Fitting a nanobody to the helices of an Arp2/3 subunit

A binder that covers a helical protein surface must displace water from its nonpolar side chains while accommodating the polar groups among them. This site on actin-related protein 2/3 complex subunit 5 poses that problem, with leucines, valines and aromatic rings lying beside lysines and glutamates. The binder is a nanobody. Every structure and binding outcome described here is computed, and none is measured.

Target sequence: MGLQGLSQPKPLYGSTHGRNMMAALQAALKNPPINTKNQAVKDRAESIVLKVLISFKANDIEKAVQSLDKNGVDLLMKYIYKGFESPSDNSSAVLLQWHEKALAAGGVGSIVRVLTARKTV

Starting nanobody: QWQLVESGGGLVQAGGSLRLSCTASGFTFRYKTMGWYRQTAGNEREWVAFILPLGVSEYADSVKGRFTISRDNAKNTVYLQMNSLKPEDTAVYYCATIKSFFTGEISWGQGTPVTVSS

Folding the sequences together gives this model.
């Protein structure tokens, strides 16, 4: 980081909007509500994450996915699929772009596990 | 109310082919992962194939190379083309979709029976 010698300052890691959205994404993925049984809390948390995802410009999505570690990509995929369960205004086209990039980075593993899940008795 | 209606099952000789169809309603089909499962008497349902909203598909090892899943979003329909059928493919085939990714809840069709005779 740190660019010197340029005649004009340029944003690092893209536009100011892109940097703000990337920070918002990382914050939203940091503490998921995985242990709550309160559905209203889960719904609110999921809505916040989905709003962040939908706010990304298309050309920032790949950079955002590439900035995540494996656990982050796995969690991102779960939120993308949550958005597919209940499509909302303007969300679906952006979520399909997120899906494409997350799939390229992390593969189909979490999807296969859901579809082939076998509970031990 | 979500509905999945399968058709195209029947009796076929080993080596033959069938095409199953599943028409969906009550949800936005183009954004759903769709799948096929099958069940023999006395056993749990087993996964056969899925297809993602953008068309990427995966198959159980037992059917790779013989079965092809496809989708037609304009008709809200998913297909399973089954070629080179074997008697062990005899089962009730179910269309399915993920209702909740976080809980793992699956929405099921009523099934279409397939019998492959030797």
């Amino acid at each position: 980081m740190g660019l010197q010698g340029l005649s004009q300052p340029k944003p690092l890691y893209g536009s100011t909007h892109g940097r703000n959205m990337m920070a918002a994404l990382q914050a939203a993925l940091k503490n998921p509500p995985i242990n709550t049984k309160n559905q209203a809390v889960k719904d609110r948390a999921e809505s916040i994450v989905l709003k962040v995802l939908i706010s990304f410009k298309a050309n920032d999505i790949e950079k955002a996915v590439q900035s995540l570690d494996k656990n982050g990509v796995d969690l991102l995929m779960k939120y993308i699929y949550k958005g597919f369960e209940s499509p909302s205004d303007n969300s679906s086209a952006v979520l399909l772009q997120w899906h494409e990039k997350a799939l390229a980075a992390g593969g189909v593993g979490s999807i296969v596990r859901v579809l082939t899940a076998r509970k031990t008795v | 109310q979500w509905q999945l209606v399968e058709s195209g099952g029947g009796l076929v000789q080993a080596g033959g082919s069938l095409r199953l169809s599943c028409t969906a309603s009550g949800f936005t089909f183009r954004y759903k992962t769709m799948g096929w499962y099958r069940q023999t008497a006395g056993n749990e349902r087993e996964w056969v194939a899925f297809i993602l909203p953008l068309g990427v598909s995966e198959y159980a090892d037992s059917v790779k190379g013989r079965f092809t899943i496809s989708r037609d979003n304009a008709k809200n329909t998913v297909y399973l083309q089954m070629n080179s059928l074997k008697p062990e493919d005899t089962a009730v085939y179910y269309c399915a979709t993920i209702k909740s990714f976080f809980t793992g809840e699956i929405s099921w069709g009523q099934g279409t029976p397939v019998t492959v005779s030797s």

Numbering runs sequentially along each chain, without an antibody scheme. In the starting model, the nanobody's first binding loop, CDR1, faces the target around Tyr81 and Phe84. CDR2 lies along the stretch from target Leu96 to Leu115, and CDR3 spans target Lys78 and Val114. Each candidate makes one replacement in the working design, the best so far, which at first is the starting nanobody.

The first candidate carries Phe50→Glu in CDR2, where the phenyl ring rests against target Ile111, Val112 and Leu115. It ranks far worse, and no reliable binding arrangement emerges. A carboxylate among these aliphatic side chains would probably have to shed water without finding a polar partner. Phe50 stays.

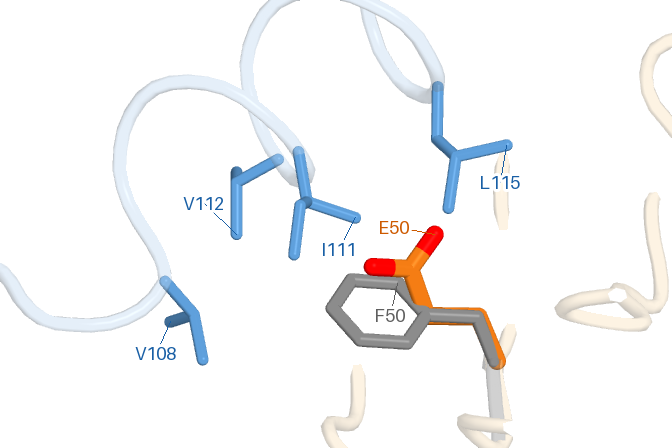
Phe50→Glu laid onto the earlier pose, with the old side chain gray, the new one orange, and target Val108, Ile111, Val112 and Leu115 blue. Only one of the repeated predictions is pictured each time, with dashes for its possible hydrogen bonds; the discussion ignores those that don't recur across predictions.

Tyr31→Phe removes the hydroxyl from a CDR1 ring that touches target Phe84, Pro87 and Ser92. The ranking is about the same, so tyrosine remains. Phenylalanine keeps those partners and adds target Leu96. Elsewhere, binder Glu44 meets target Arg118 and binder Phe102 leaves target Lys82. The hydroxyl appears to contribute little.

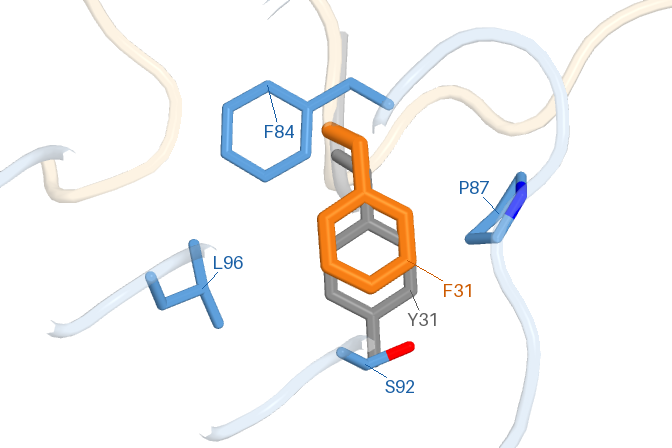
Tyr31→Phe beside target Phe84, Pro87, Ser92 and Leu96.

In CDR3, Phe101→Arg replaces a ring seated among target Lys78, Tyr81, Ser110, Ile111 and Val114. This candidate is a far poorer predicted binder and cannot be placed on the target with confidence. The likely difficulty is burying a positive charge in a largely nonpolar pocket bordered by a lysine.

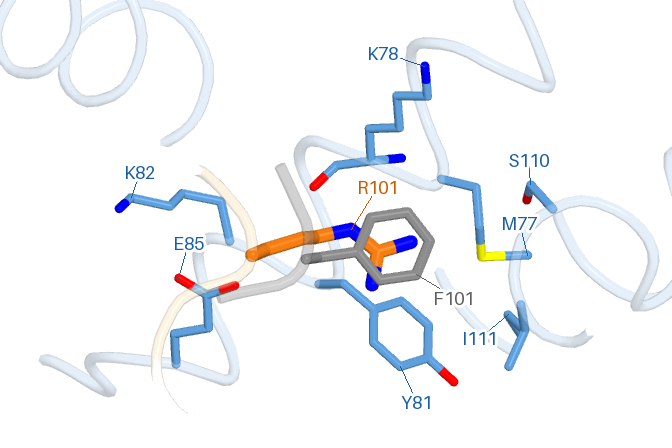
Phe101→Arg laid onto the earlier pose, among target Lys78, Tyr81, Ser110 and Ile111.

Phe101→Tyr adds a hydroxyl to the same ring, between target Tyr81 and Ile111. It ranks about level with the working design and is not adopted. The nanobody shifts, and the tyrosine touches target Tyr81, Lys82 and Val114, giving up Lys78, Ser110 and Ile111. Among other changes, binder Lys32 forms a salt bridge with target Glu85, while binder Leu52 trades target His99 for Tyr81. The gains may roughly offset the losses.

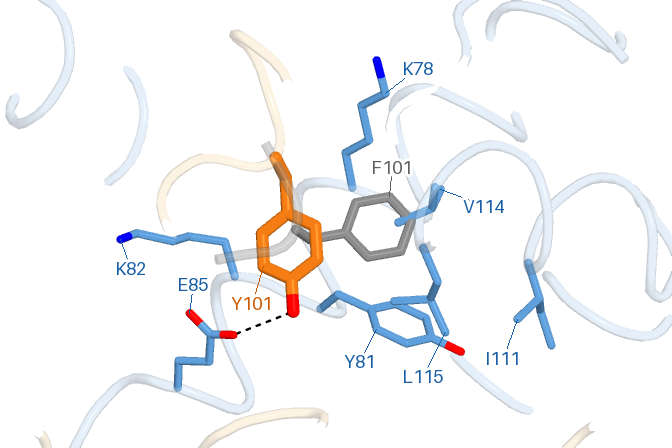
Phe101→Tyr with target Lys78, Tyr81, Lys82, Glu85, Ile111 and Val114.

Phe102→Tyr alters the neighboring CDR3 ring, which lies against target Lys78, Tyr79 and Lys82. The candidate ranks worse, and its placement is uncertain. The added hydroxyl may be costly to strip of water here, though there are no dependable contacts to confirm that.

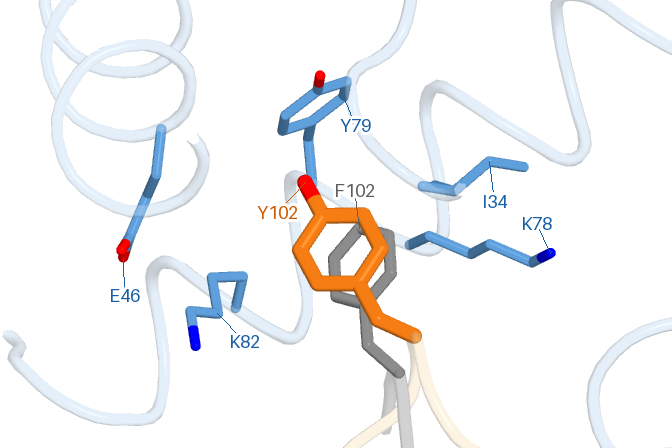
Phe102→Tyr near target Ile34, Glu46, Lys78, Tyr79 and Lys82.

Thr33→Arg replaces a small CDR1 residue that forms a hydrogen bond with target Tyr81. The result is a far poorer predicted binder, with no convincing model of the complex. A long, charged side chain probably cannot be housed in the space that threonine occupies.

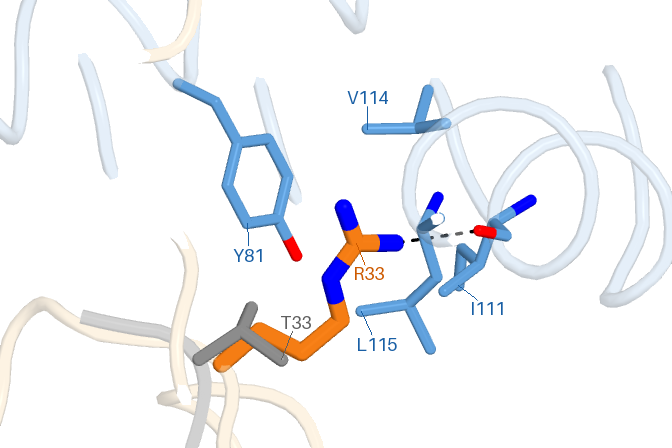
Thr33→Arg with target Tyr81, Ile111, Val114 and Leu115.

Tyr31→Trp puts a double ring where tyrosine meets target Phe84, Pro87 and Ser92. It ranks worse, and the binding geometry is left unresolved. Since phenylalanine is tolerated, the size or shape of the indole is a likelier cause than the missing hydroxyl.

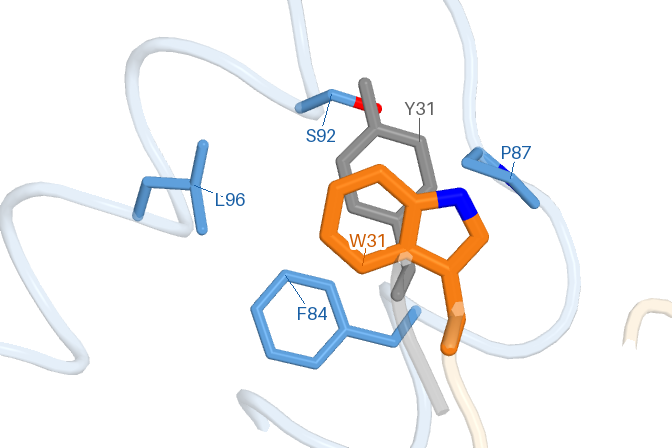
Tyr31→Trp beside target Phe84, Pro87, Ser92 and Leu96.

Lys99→Tyr changes a CDR3 residue that only grazes target Glu85. The ranking hardly moves, and lysine is retained. Tyrosine makes the same glancing contact, suggesting that this position is too peripheral for the exchange of a charge for a ring to matter.

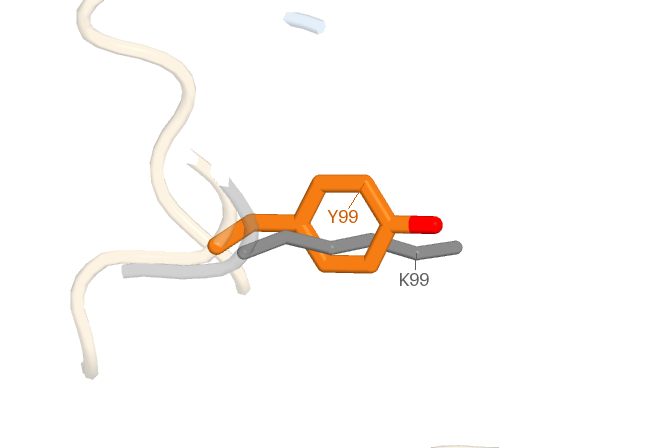
Lys99→Tyr, with no target residue close enough to be drawn.

Ile98→Tyr, also in CDR3, replaces a branched aliphatic side chain lying on target Val114 and Leu115. This is a poorer predicted binder, without a well-defined position on the target. The longer, rigid ring may crowd a helix surface that isoleucine fits closely.

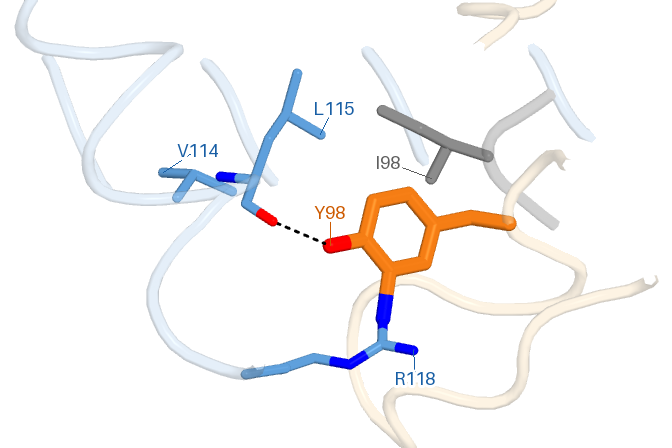
Ile98→Tyr near target Val114, Leu115 and Arg118.

Tyr31→Ile exchanges the ring next to target Phe84, Pro87 and Ser92 for a branched chain. It ranks about the same, leaving the working design unchanged. Isoleucine touches target Glu85 and Pro87, and binder Phe102 loses target Lys82. An aromatic ring is apparently not required at position 31.

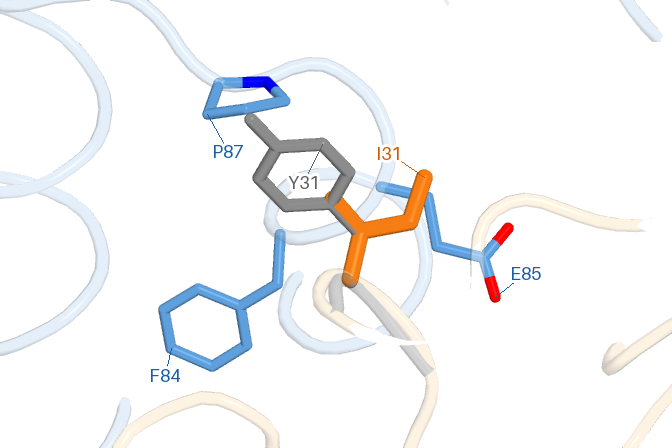
Tyr31→Ile, with the old binder laid onto the new pose, near target Phe84, Glu85 and Pro87.

Phe101→Met substitutes a flexible thioether chain for the ring among target Lys78, Tyr81, Ser110, Ile111 and Val114. The candidate is a better predicted binder and becomes the working design. Methionine keeps all those partners, while binder Phe102 gains target Leu75 and loses Lys82. Nonpolar like phenylalanine but able to bend, methionine may follow the pocket more closely and let its neighbor settle differently.

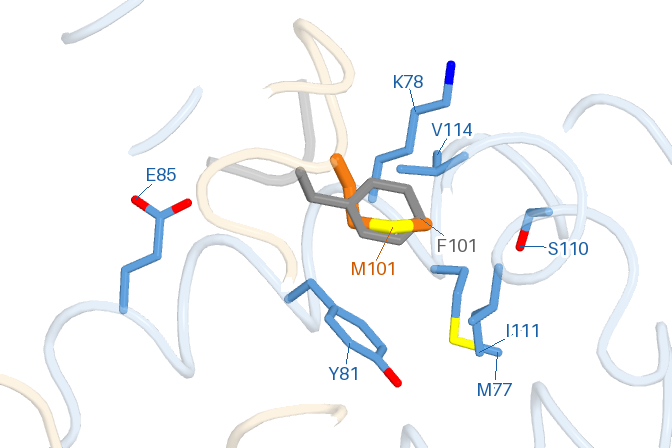
Phe101→Met among target Lys78, Tyr81, Ser110, Ile111 and Val114.

With Met101 in place, Phe102→Trp enlarges the ring that now touches target Leu75, Lys78 and Tyr79. It ranks worse. The indole keeps target Lys78 and Tyr79, reaches Pro33 and Ile34, and forms a hydrogen bond with Glu46, but leaves Leu75. Binder Tyr31, Tyr37 and Leu52 also lose their packing against target Leu96, Leu115 and His99, respectively. The larger ring seems to gain local contacts at the expense of the wider fit.

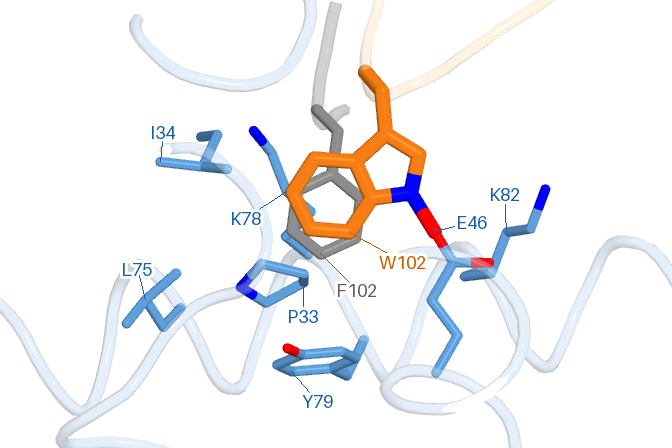
Phe102→Trp with target Pro33, Ile34, Glu46, Leu75, Lys78 and Tyr79.

Tyr31→Phe is next made in the Met101 design, where the tyrosine contacts target Phe84, Pro87, Ser92 and Leu96. Predicted binding is essentially unchanged, and tyrosine stays. Phenylalanine has the same partners, and a salt bridge appears between binder Glu44 and target Arg118 without any evident benefit.

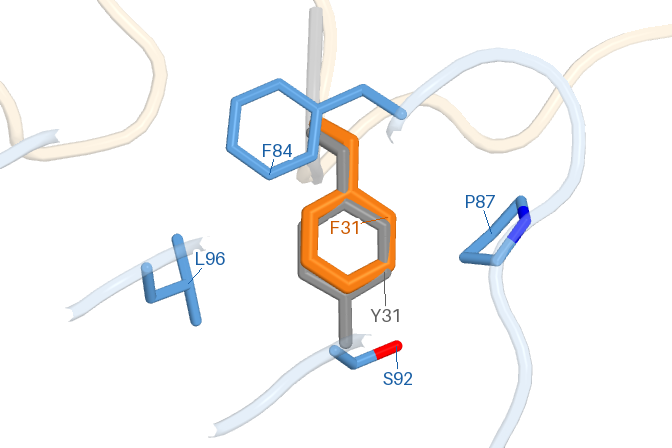
Tyr31→Phe against target Phe84, Pro87, Ser92 and Leu96.

Glu58→Gly removes a CDR2 side chain that leans on target Val108. The candidate ranks better, and Gly58 joins Met101 in the working design. Glycine makes no lasting contact with the target, and binder Phe50 loses target Ile111, so the contacts do not explain the gain. Taking a carboxylate away from a nonpolar surface may help, as may the added freedom of the backbone.

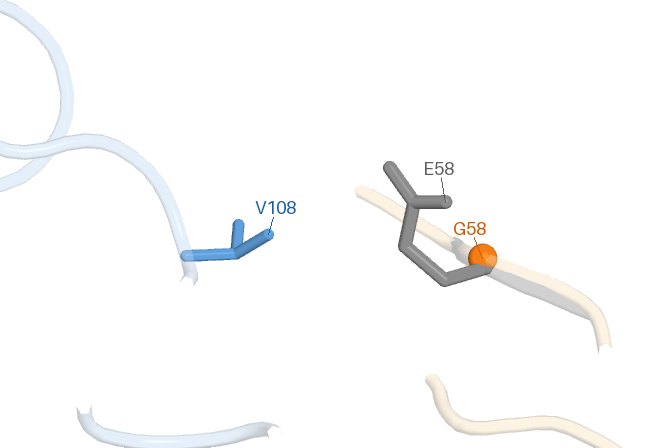
Glu58→Gly beside target Val108.

In the design carrying Gly58 and Met101, Tyr31→Phe again alters the ring on target Phe84, Pro87, Ser92 and Leu96. It ranks about equal and is not carried forward. The contacts are unchanged, which supports the view that the hydroxyl neither helps nor hinders much.

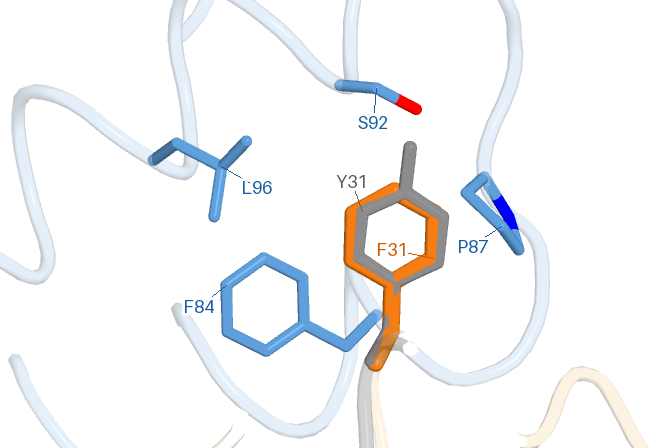
Tyr31→Phe with target Phe84, Pro87, Ser92 and Leu96.

Ile98→Pro places a cyclic residue where isoleucine meets target Val114 and Leu115. This candidate is a far poorer predicted binder, and no trustworthy complex is obtained. Proline restricts the backbone and lacks an amide hydrogen, so it may distort the base of CDR3 as well as shorten the side chain's reach.

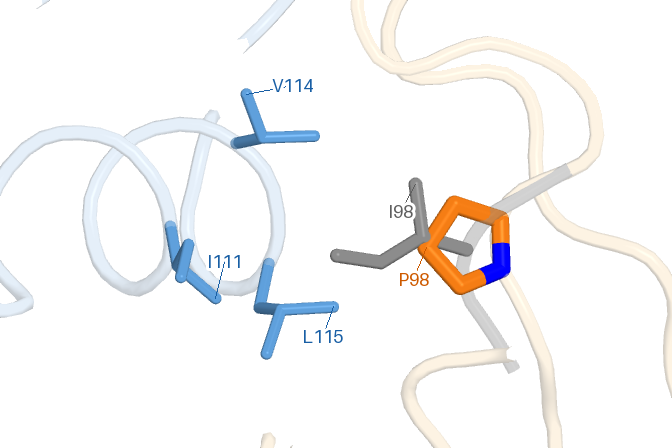
Ile98→Pro near target Ile111, Val114 and Leu115.

Thr33→Val swaps a hydroxyl for a methyl group in the residue hydrogen-bonded to target Tyr81. It ranks better, and Val33 enters the working design. Valine nestles against target Tyr81 and Ile111, while binder Trp47 gains target Leu115 and binder Pro53 gains target Tyr81. A buried hydrogen bond must repay the cost of leaving water, and here a nonpolar group of nearly the same shape appears to be worth more.

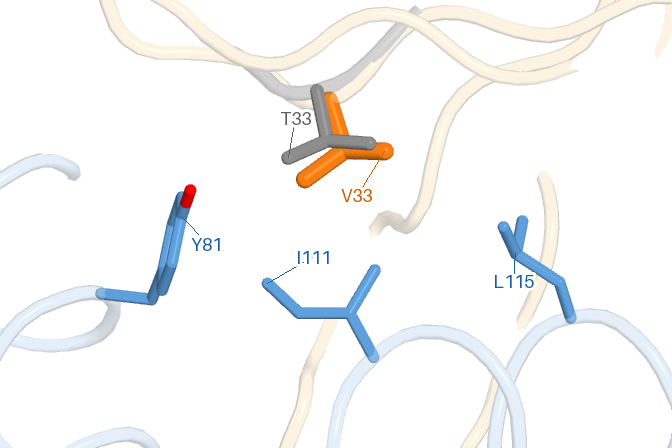
Thr33→Val with target Tyr81, Ile111 and Leu115.

Ile98→Ala trims the side chain on target Val114 and Leu115 to a methyl group. The candidate is a poorer predicted binder, so isoleucine is kept. Alanine holds no consistent contact with the target, although binder Phe50 regains target Ile111. Taken with tyrosine and proline, this suggests that the position needs both the reach and the shape of a medium aliphatic chain.

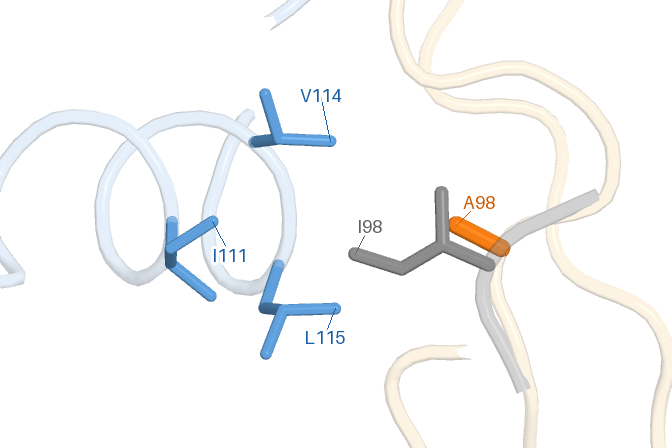
Ile98→Ala near target Ile111, Val114 and Leu115.

The best design overall combines Thr33→Val, Glu58→Gly and Phe101→Met. It ranks far better than the starting nanobody, and its interface is predicted with confidence.

Final nanobody: QWQLVESGGGLVQAGGSLRLSCTASGFTFRYKVMGWYRQTAGNEREWVAFILPLGVSGYADSVKGRFTISRDNAKNTVYLQMNSLKPEDTAVYYCATIKSMFTGEISWGQGTPVTVSS

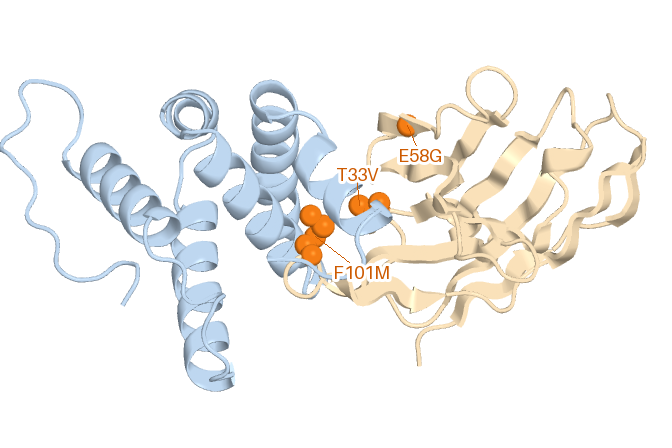
The whole final complex, with the target pale blue, the binder pale orange, and side chains that differ from the start as orange spheres.

The predictions favor a closely fitted nonpolar cover over target Tyr81 and the helix from Val108 to Leu115. On the binder, that means compact Val33 against target Tyr81 and Ile111, aromatic Phe50 over target Val112 and Leu115, and branched Ile98 on target Val114 and Leu115. Flexible Met101 suits the pocket between the helices, and phenylalanine at 102, beside target Leu75, Lys78 and Tyr79, is preferred to tyrosine or tryptophan. Binder Leu52 and Leu54 extend the cover, while the framework adds Trp47, a hydrogen bond from Tyr37 to the backbone of target Leu115, and a salt bridge from Glu44 to target Arg118. None of these supporting residues is tested by replacement.

Elsewhere on the binder, position 31 accepts tyrosine, phenylalanine or isoleucine, position 99 accepts lysine or tyrosine, and glycine is favored over glutamate at 58. The predictions argue against glutamate at 50, arginine at 33 or 101, larger rings at 31 and 102, and proline, tyrosine or alanine at 98. They favor keeping charge away from the nonpolar center and matching each side chain to the space available.